The target is a peptidase C39 domain-containing protein from Candidatus Saccharibacteria.

Target sequence: MAKSITQKLDYGCGVACFAFVCNMNFDEAIKFLGREYSVKNGWRPSDLSKELNSFGFNYKNYYVRKKVHIEYPLNSIVLIEKSQQYPVGHYLVLTPKGWMDPWINLPKTNDIRKAKSGFRKNLPGKAMYALIPISS

Starting minibinder: MEIKGKKVEIEPVPRPDGTWIVFVYLYDGDKRADRAALMANIDKKGKIKVMKVRKGAKLTKKDVERLIEKIEKEYVPELLK

Predicted starting complex, target first:
């Protein structure tokens, strides 16, 4: 069964989601994607979907902040809105076990070296962008 | 080895299932590029499958073939030991 991916860089949540859907660990994903955006500012939704699609996926980006009802397919990657807890937002990916969160213990620690990943029942913030895999 | 006048670094990374991912980096002078130019899988039998060639690295088909040959001849035997 797929295991959660813990981000190892302060802004590495997008790379962790990439690693999960591409069946890689975080360090492997960093070797391919580079570490630049994961050490500052984070990955933009358009850049992240571009990298996913280079692997043969068909992700489309949607601005979902104003959407009332969204059924996310599995492997959808969601960027939640910026907040005090998530100054640049936060990426999660929908799995059969719930929303994989690359830094699920963030409120308890702000030290990346102590980060842990896990699965959440609900998003820990309001969805702003969704990268949705489109079949066929 | 050099590709387009740039030094090449080949880094095999073992996976728990006994396969390998191989990352190929190009240097810009003395600085290794932050992103791998090519990523390939090597299965338990030593068969190489290119997973991705980064478009920005501007590798030709011949460049990729030379990289695969080097990996096959110089890396695969050591990895299968």
């Amino acid at each position: 069964m797929a295991k959660s991916i813990t981000q190892k860089l302060d802004y590495g949540c997008g790379v962790a989601c990439f690693a999960f859907v591409c069946n890689m660990n975080f360090d492997e994903a960093i070797k391919f994607l580079g570490r630049e955006y994961s050490v500052k500012n984070g990955w933009r939704p358009s850049d992240l979907s571009k990298e996913l699609n280079s692997f043969g996926f068909n992700y489309k980006n949607y601005y979902v902040r104003k959407k009332v009802h969204i059924e996310y397919p599995l492997n959808s990657i969601v960027l939640i809105e910026k907040s005090q807890q998530y100054p640049v937002g936060h990426y999660l990916v929908l799995t059969p076990k719930g929303w994989m969160d690359p830094w699920i213990n963030l409120p308890k620690t702000n030290d990346i070296r102590k980060a842990k990943s896990g699965f959440r029942k609900n998003l820990p913030g309001k969805a702003m962008y969704a990268l949705i895999p489109i079949s066929s | 080895m050099e590709i387009k006048g740039k030094k090449v670094e080949i880094e095999p990374v073992p996976r728990p299932d006994g396969t390998w991912i191989v990352f190929v980096y190009l240097y810009d002078g003395d600085k290794r590029a932050d992103r791998a130019a090519l990523m390939a899988n090597i299965d338990k039998k030593g068969k190489i499958k290119v997973m991705k060639v980064r478009k920005g690295a501007k590798l030709t088909k011949k460049d990729v073939e030379r990289l695969i040959e080097k990996i096959e001849k110089e890396y695969v035997p050591e990895l299968l030991k």

All structures and binding outcomes here are computed, and none has been checked by experiment.

## Variant 1: K55E

Binder Lys55 sits in a loop and has no lasting contact with the target. With glutamate there, the model rates the design far more likely to bind than the start, and it becomes the incumbent.

Glu55 makes no stable contact either. Binder Asp34 and Lys52 gain hydrogen bonds to the backbone of target Glu36 and Ser54, respectively, while binder Arg35 loses one to target Leu33. The charge reversal may act indirectly.

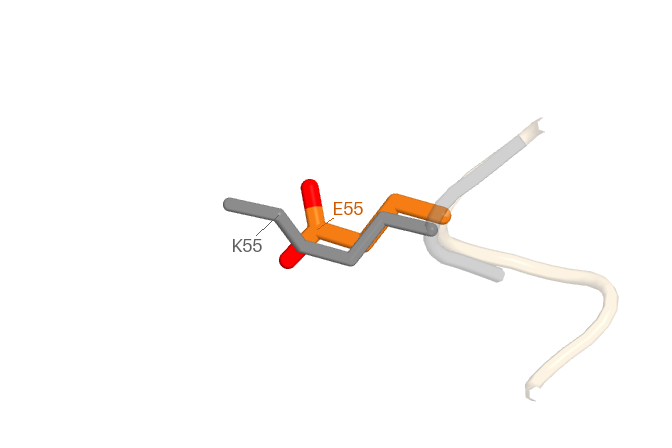
K55E, with no target residue near enough to draw; close-ups show the old side chain gray, the new one orange and target residues blue. Here and below, any dashes link polar atoms that lie close in one sampled model; the text goes by what most predictions agree on, which may be fewer bonds.

## Variant 2: R35D+M39N

Binder Arg35, in a loop, hydrogen-bonds to the backbone of target Phe32, rests on Leu33 and forms a salt bridge with Glu51. Binder Met39, on strand 3, lies against target Met24, Phe32 and Phe55.

Predicted binding becomes far less likely, and the model cannot place the binder reliably. Acid near target Glu51 and an amide on a hydrophobic patch are both plausible causes.

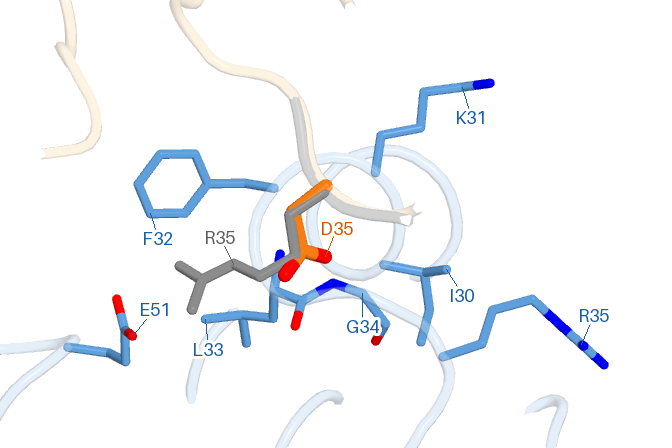
R35D, overlaid on the incumbent's pose, with target Phe32, Leu33 and Glu51.

## Variant 3: M39S

Serine alone replaces binder Met39, which covers target Met24, Phe32 and Phe55. By the model, this variant is much less likely to bind.

No dependable arrangement emerges. A small polar side chain probably cannot fill the nonpolar space that methionine occupies.

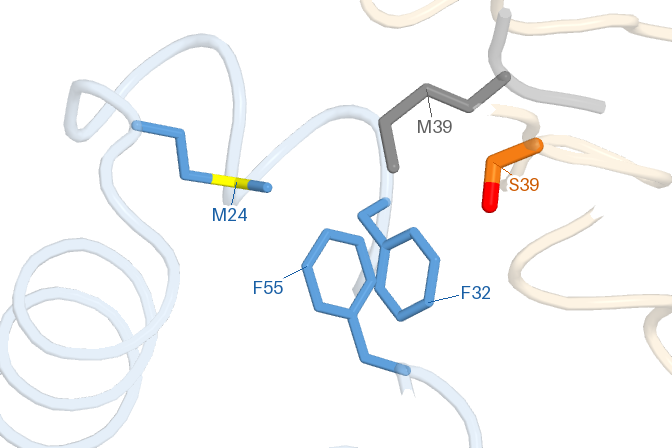
M39S with target Met24, Phe32 and Phe55.

## Variant 4: R15H+D34N

On strand 1, binder Arg15 pairs with target Glu28 and hydrogen-bonds to the Asn23 backbone. Binder loop residue Asp34 sits against target Gly34 and hydrogen-bonds to the backbone of target Arg35 and Glu36.

The modelled chance of binding falls sharply, and the binder's position becomes uncertain. Histidine lacks arginine's reach and steady charge, and asparagine accepts hydrogen bonds less strongly than aspartate. Either could be responsible.

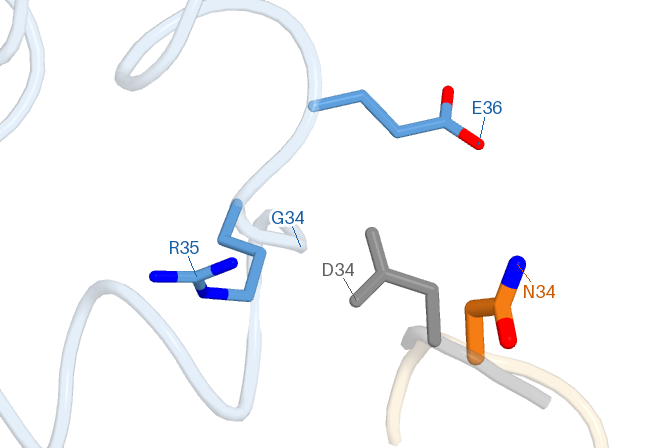
D34N with target Gly34, Arg35 and Glu36.

## Variant 5: V13Q+R35Q

Binder Val13, on strand 1, leans on target Lys31, while binder Arg35 engages target Phe32, Leu33 and Glu51. The model finds this variant about as likely to bind as the incumbent, which stays.

Gln13 still touches target Lys31. Gln35 gives up the salt bridge but lies against target Leu33 and bonds to its backbone. Binder Phe23 gains contact with target Phe32, Tyr25 bonds to the target Lys31 backbone, and Ala36 shifts its backbone bond from target Lys31 to Phe32. The salt bridge seems dispensable here, perhaps because these contacts compensate.

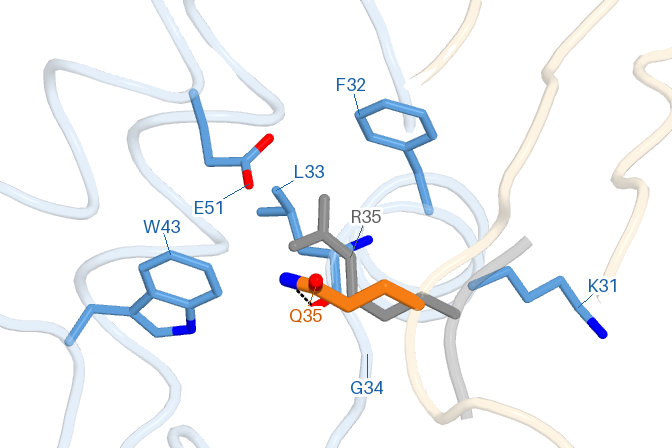
R35Q with target Phe32, Leu33, Gly34 and Glu51.

## Variant 6: F23Y

Binder Phe23, on strand 2, lies across target Glu28 and Lys31. Adding a hydroxyl makes binding far less likely in the model.

The complex has no trustworthy geometry. The ring presumably fits against the carbon stems of these charged residues, where a hydroxyl could be crowded or buried without a partner.

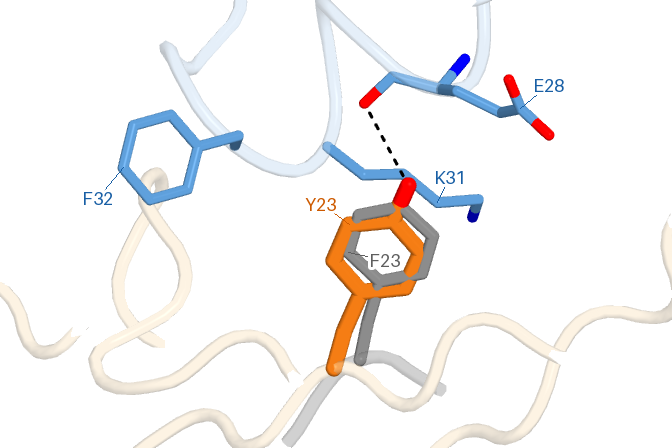
F23Y with target Glu28, Lys31 and Phe32.

## Variant 7: D34E

This replacement lengthens binder Asp34, which meets target Gly34 and the backbone of target Arg35 and Glu36. The result is much less likely to bind, by the model.

Glu34 loses those contacts and only grazes target Lys31, although binder Arg35 regains its bond to target Leu33. Charge alone appears insufficient: the extra carbon probably carries the carboxylate out of position.

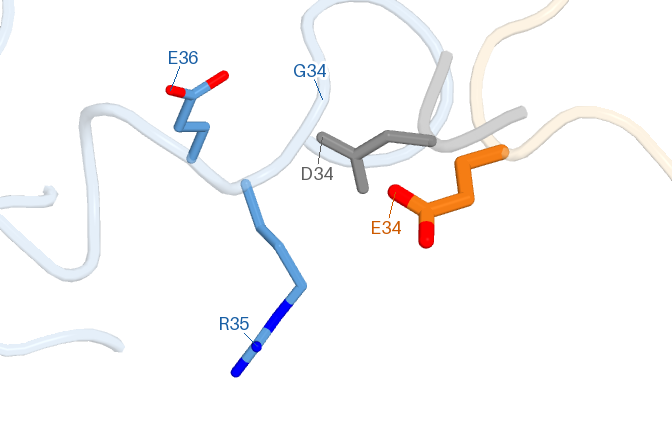
D34E with target Gly34, Arg35 and Glu36.

## Variant 8: D34S

Serine now replaces binder Asp34 beside the target backbone from Gly34 to Glu36. The predicted likelihood of binding drops steeply.

Ser34 merely brushes target Lys31 and Gly34, without the backbone bonds. Binder Val13 slips off target Lys31, and binder Arg35 again bonds to target Leu33. Together with D34E, this suggests that both aspartate's length and its carboxylate matter.

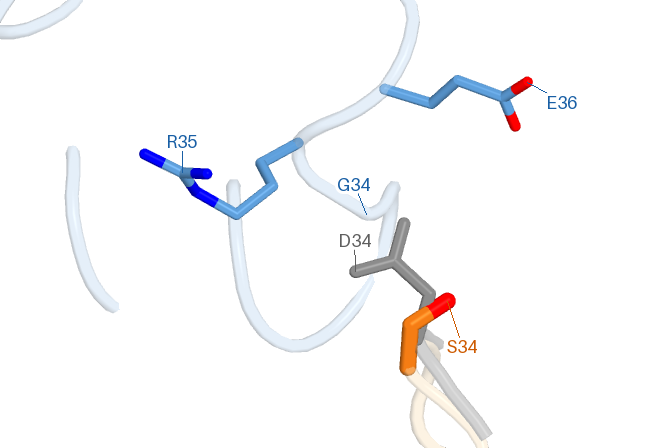
D34S with target Gly34, Arg35 and Glu36.

## Variant 9: F23A

Alanine takes the place of binder Phe23 over target Glu28 and Lys31. The model judges binding far less likely and settles on no reliable placement.

Removing the ring probably leaves a gap. Since tyrosine also fares poorly, the site seems to need a close nonpolar fit.

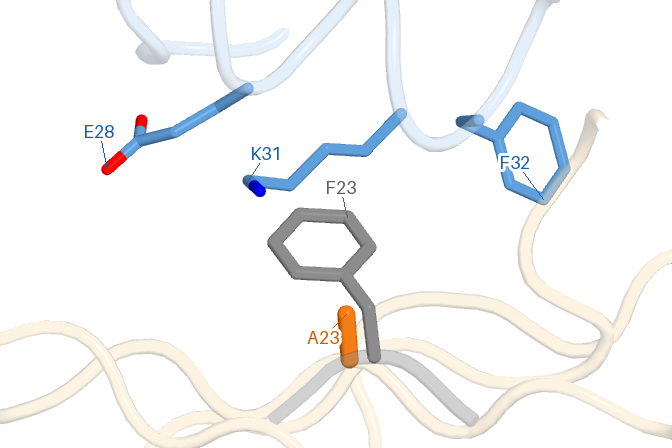
F23A with target Glu28, Lys31 and Phe32.

## Variant 10: V50I

Binder Val50, on strand 4, makes no persistent target contact. With isoleucine, the design is more likely to bind, by the model, and V50I joins K55E in the incumbent.

Ile50 has no regular target partner either, so contacts do not explain the gain. Tighter packing within the binder is one possibility.

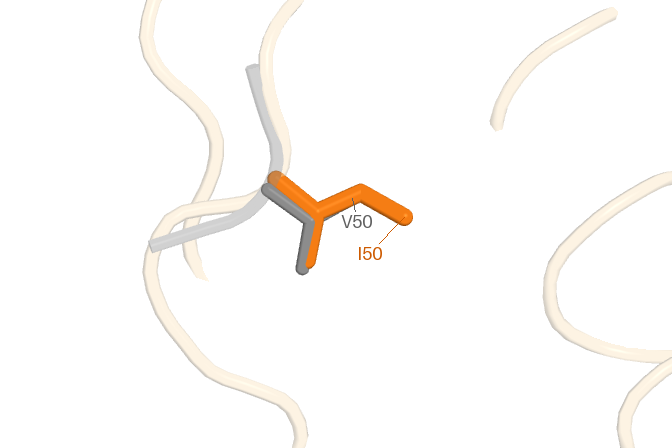
V50I, with no target residue near enough to draw.

## Variant 11: N41H

Binder Asn41, on strand 3, also lacks a stable target contact. Histidine there leaves the design much less likely to bind in the prediction.

His41 gains no partner, but other contacts shift. Binder Glu11 gains packing against target Lys31 as Tyr25 loses it. Binder Arg35 moves its backbone bond from target Phe32 to Leu33, and Arg54 bonds to Phe32 instead. These shifts offer no clear explanation.

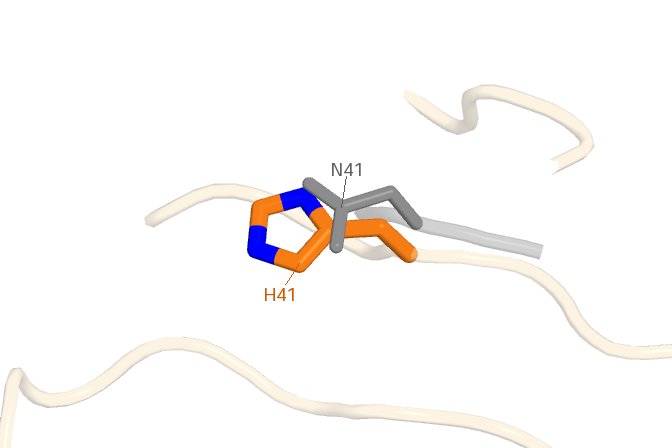
N41H, with no target residue near enough to draw.

## Variant 12: I21V+R35I

Binder Ile21, on strand 2, lightly touches target Glu28, and binder Arg35 contacts target Phe32, Leu33 and Glu51. Modelled binding is far less likely with both replaced.

No credible docking remains. Isoleucine lacks the hydrogen-bonding tip that arginine and glutamine share, and valine shortens the reach toward target Glu28. Their effects cannot be separated.

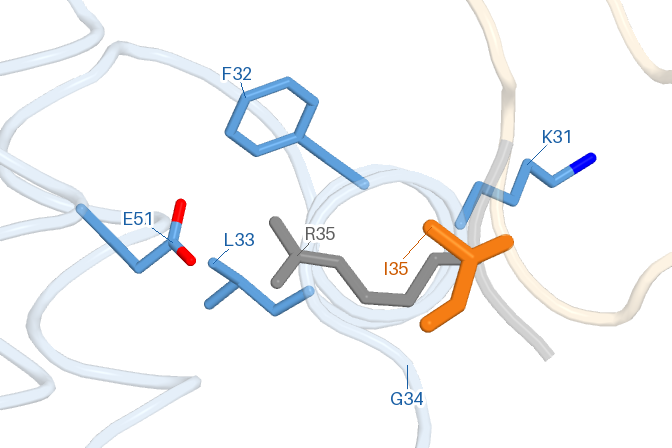
R35I with target Phe32, Leu33 and Glu51.

## Variant 13: V13Y+R35M

Binder Val13 skims target Glu28 and Lys31, and binder Arg35 again spans target Phe32, Leu33 and Glu51. The model gives this pair a much lower chance of binding.

Tyr13 spreads over target Asp27, Glu28 and Lys31, while Met35 lies on target Leu33 and Trp43 without arginine's polar bonds. Among other shifts, binder Ala36 loses its backbone bond to target Lys31. The added packing may not repay the lost polar contacts, or tyrosine may be too bulky.

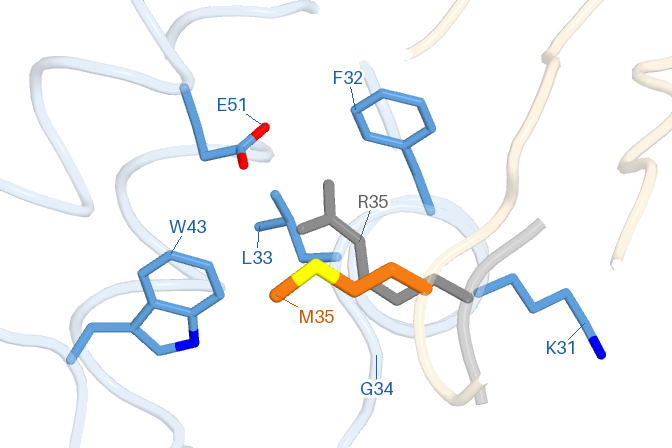
R35M with target Leu33, Trp43 and Glu51.

## Variant 14: R35E

This replacement reverses the charge of binder Arg35, the partner of target Glu51. Binding is predicted to be far less likely, with no well-defined complex.

Similarly sized glutamine is tolerated in variant 5, so repulsion from target Glu51 is a likelier cause than the missing salt bridge alone.

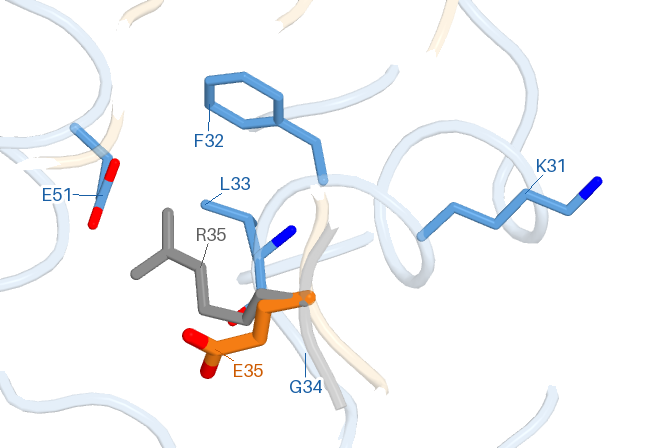
R35E with target Phe32, Leu33 and Glu51.

## Variant 15: Y25V

Binder Tyr25, on strand 2, rests against target Lys31. The valine variant comes out much less likely to bind in the model.

Val25 keeps no steady hold on the target. Binder Arg35 swaps its backbone bond from target Phe32 to Leu33, while Arg54 bonds to target Phe32 and Glu51. Losing the ring may disturb this edge, but the contacts leave the cause open.

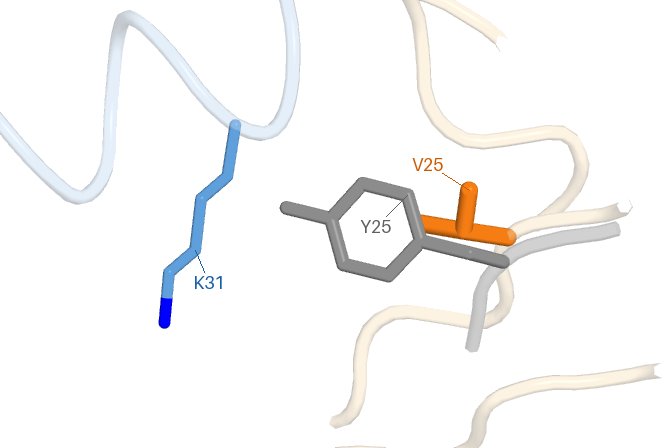
Y25V with target Lys31.

## Variant 16: F23K

Lysine replaces the binder Phe23 ring that lies on target Glu28 and Lys31. By the model, the chance of binding is greatly reduced, and the placement is unreliable.

Lysine could in principle pair with target Glu28, but it would also approach target Lys31. Like tyrosine and alanine, it probably fails to reproduce phenylalanine's fit.

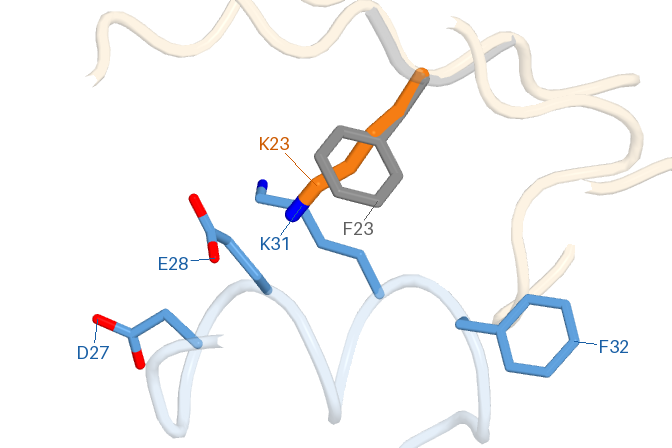
F23K, overlaid on the incumbent's pose, with target Glu28, Lys31 and Phe32.

## Variant 17: Y27N+K52D

Binder Tyr27, on strand 2, has no consistent target contact. Binder Lys52, on strand 4, lies against target Phe32, Ser54 and Phe55 and bonds to the Ser54 backbone. The model finds this variant more likely to bind, and the incumbent takes on both replacements.

Asn27 stays clear of the target. Asp52 still touches both phenylalanines and hydrogen-bonds to target Ser54 and the Phe55 backbone. Binder Arg35 adds contacts with the target Leu33 backbone and Gly34. The gain comes despite binder Tyr25 leaving target Lys31 and binder Arg32 approaching that like charge. The new hydrogen bonds may help, though neither replacement is tested alone.

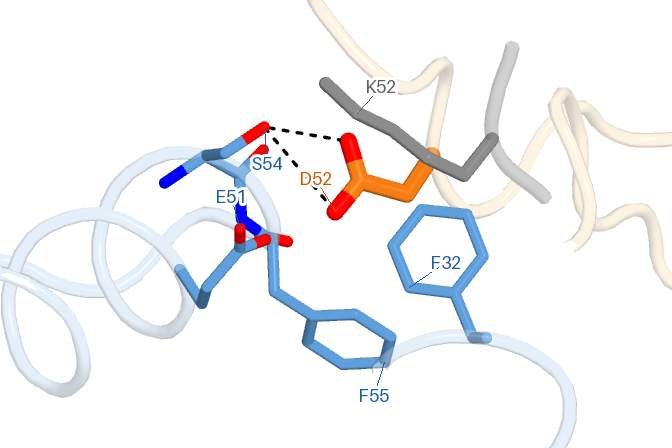
K52D with target Phe32, Ser54 and Phe55.

## Variant 18: D34Q+A36V

Binder Asp34 contacts target Gly34 and the backbone of target Arg35, close to negatively charged Glu36. In the same loop, binder Ala36 touches target Phe32 and forms a backbone-to-backbone bond with Lys31.

The predicted chance of binding is far lower, and no convincing complex forms. Glutamine may overshoot as glutamate seems to, and valine may crowd the close backbone approach.

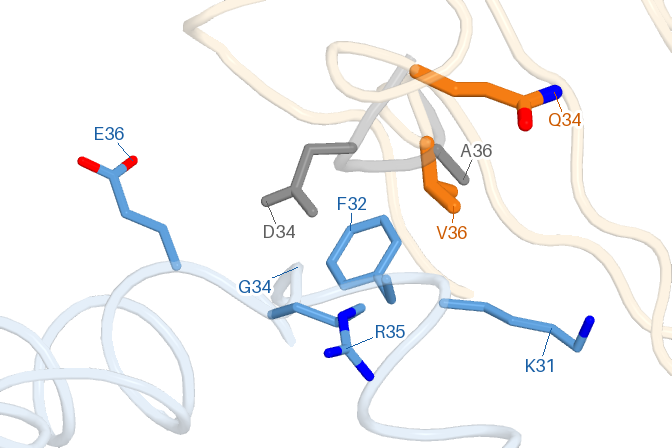
D34Q+A36V, overlaid on the incumbent's pose, with target Lys31, Phe32, Gly34, Arg35 and Glu36.

## Variant 19: E11D+M39Q

Binder Glu11, on strand 1, forms a salt bridge with target Lys31, and binder Met39 covers target Met24, Phe32 and Phe55. This variant is far less likely to bind, by the model, which cannot position it with confidence.

Aspartate may fall short of the lysine. Glutamine is polar, like the serine and asparagine tried at position 39, but cannot be blamed alone.

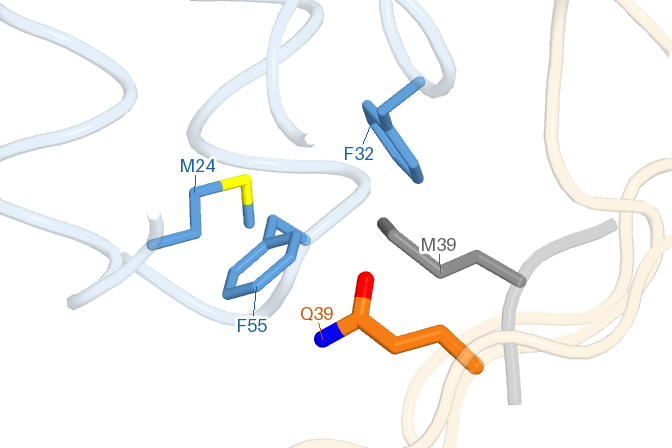
M39Q with target Met24, Phe32 and Phe55.

## What the predictions favor

The best design carries Y27N+V50I+K52D+K55E and is predicted to be far more likely to bind than the start. In its confidently modelled interface, binder Glu55 forms a salt bridge with target Lys50, and binder Met51 touches target Phe55.

Final sequence: MEIKGKKVEIEPVPRPDGTWIVFVYLNDGDKRADRAALMANIDKKGKIKIMDVREGAKLTKKDVERLIEKIEKEYVPELLK

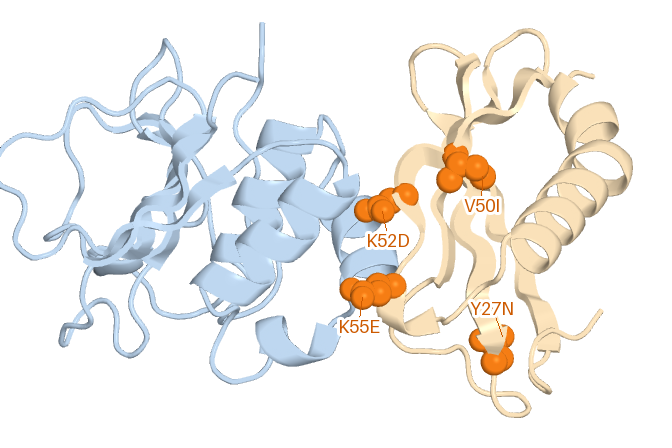
The final complex, with the target pale blue, the binder pale orange and side chains that differ from the start as orange spheres.

The predictions favor a long nonpolar side chain at binder position 39, covering target Met24, Phe32 and Phe55, and phenylalanine at 23, against target Glu28 and Lys31. They favor aspartate at 34, beside the target backbone following Gly34. Position 35 suits a long hydrogen-bond donor: arginine or, alongside V13Q, glutamine.

Binder Glu11 and Arg15 complement target Lys31 and Glu28, and small Ala36 sits close to the target backbone, although none of these is tested alone. Acids at 52 and 55 suit the region around target Lys50 and Ser54, with only the benefit of Glu55 isolated. Isoleucine at 50 helps without a steady target contact.

The model argues against polar residues at 39, acids at 35, and even conservative replacements at 23 or 34. It also disfavors valine at 25 and histidine at 41.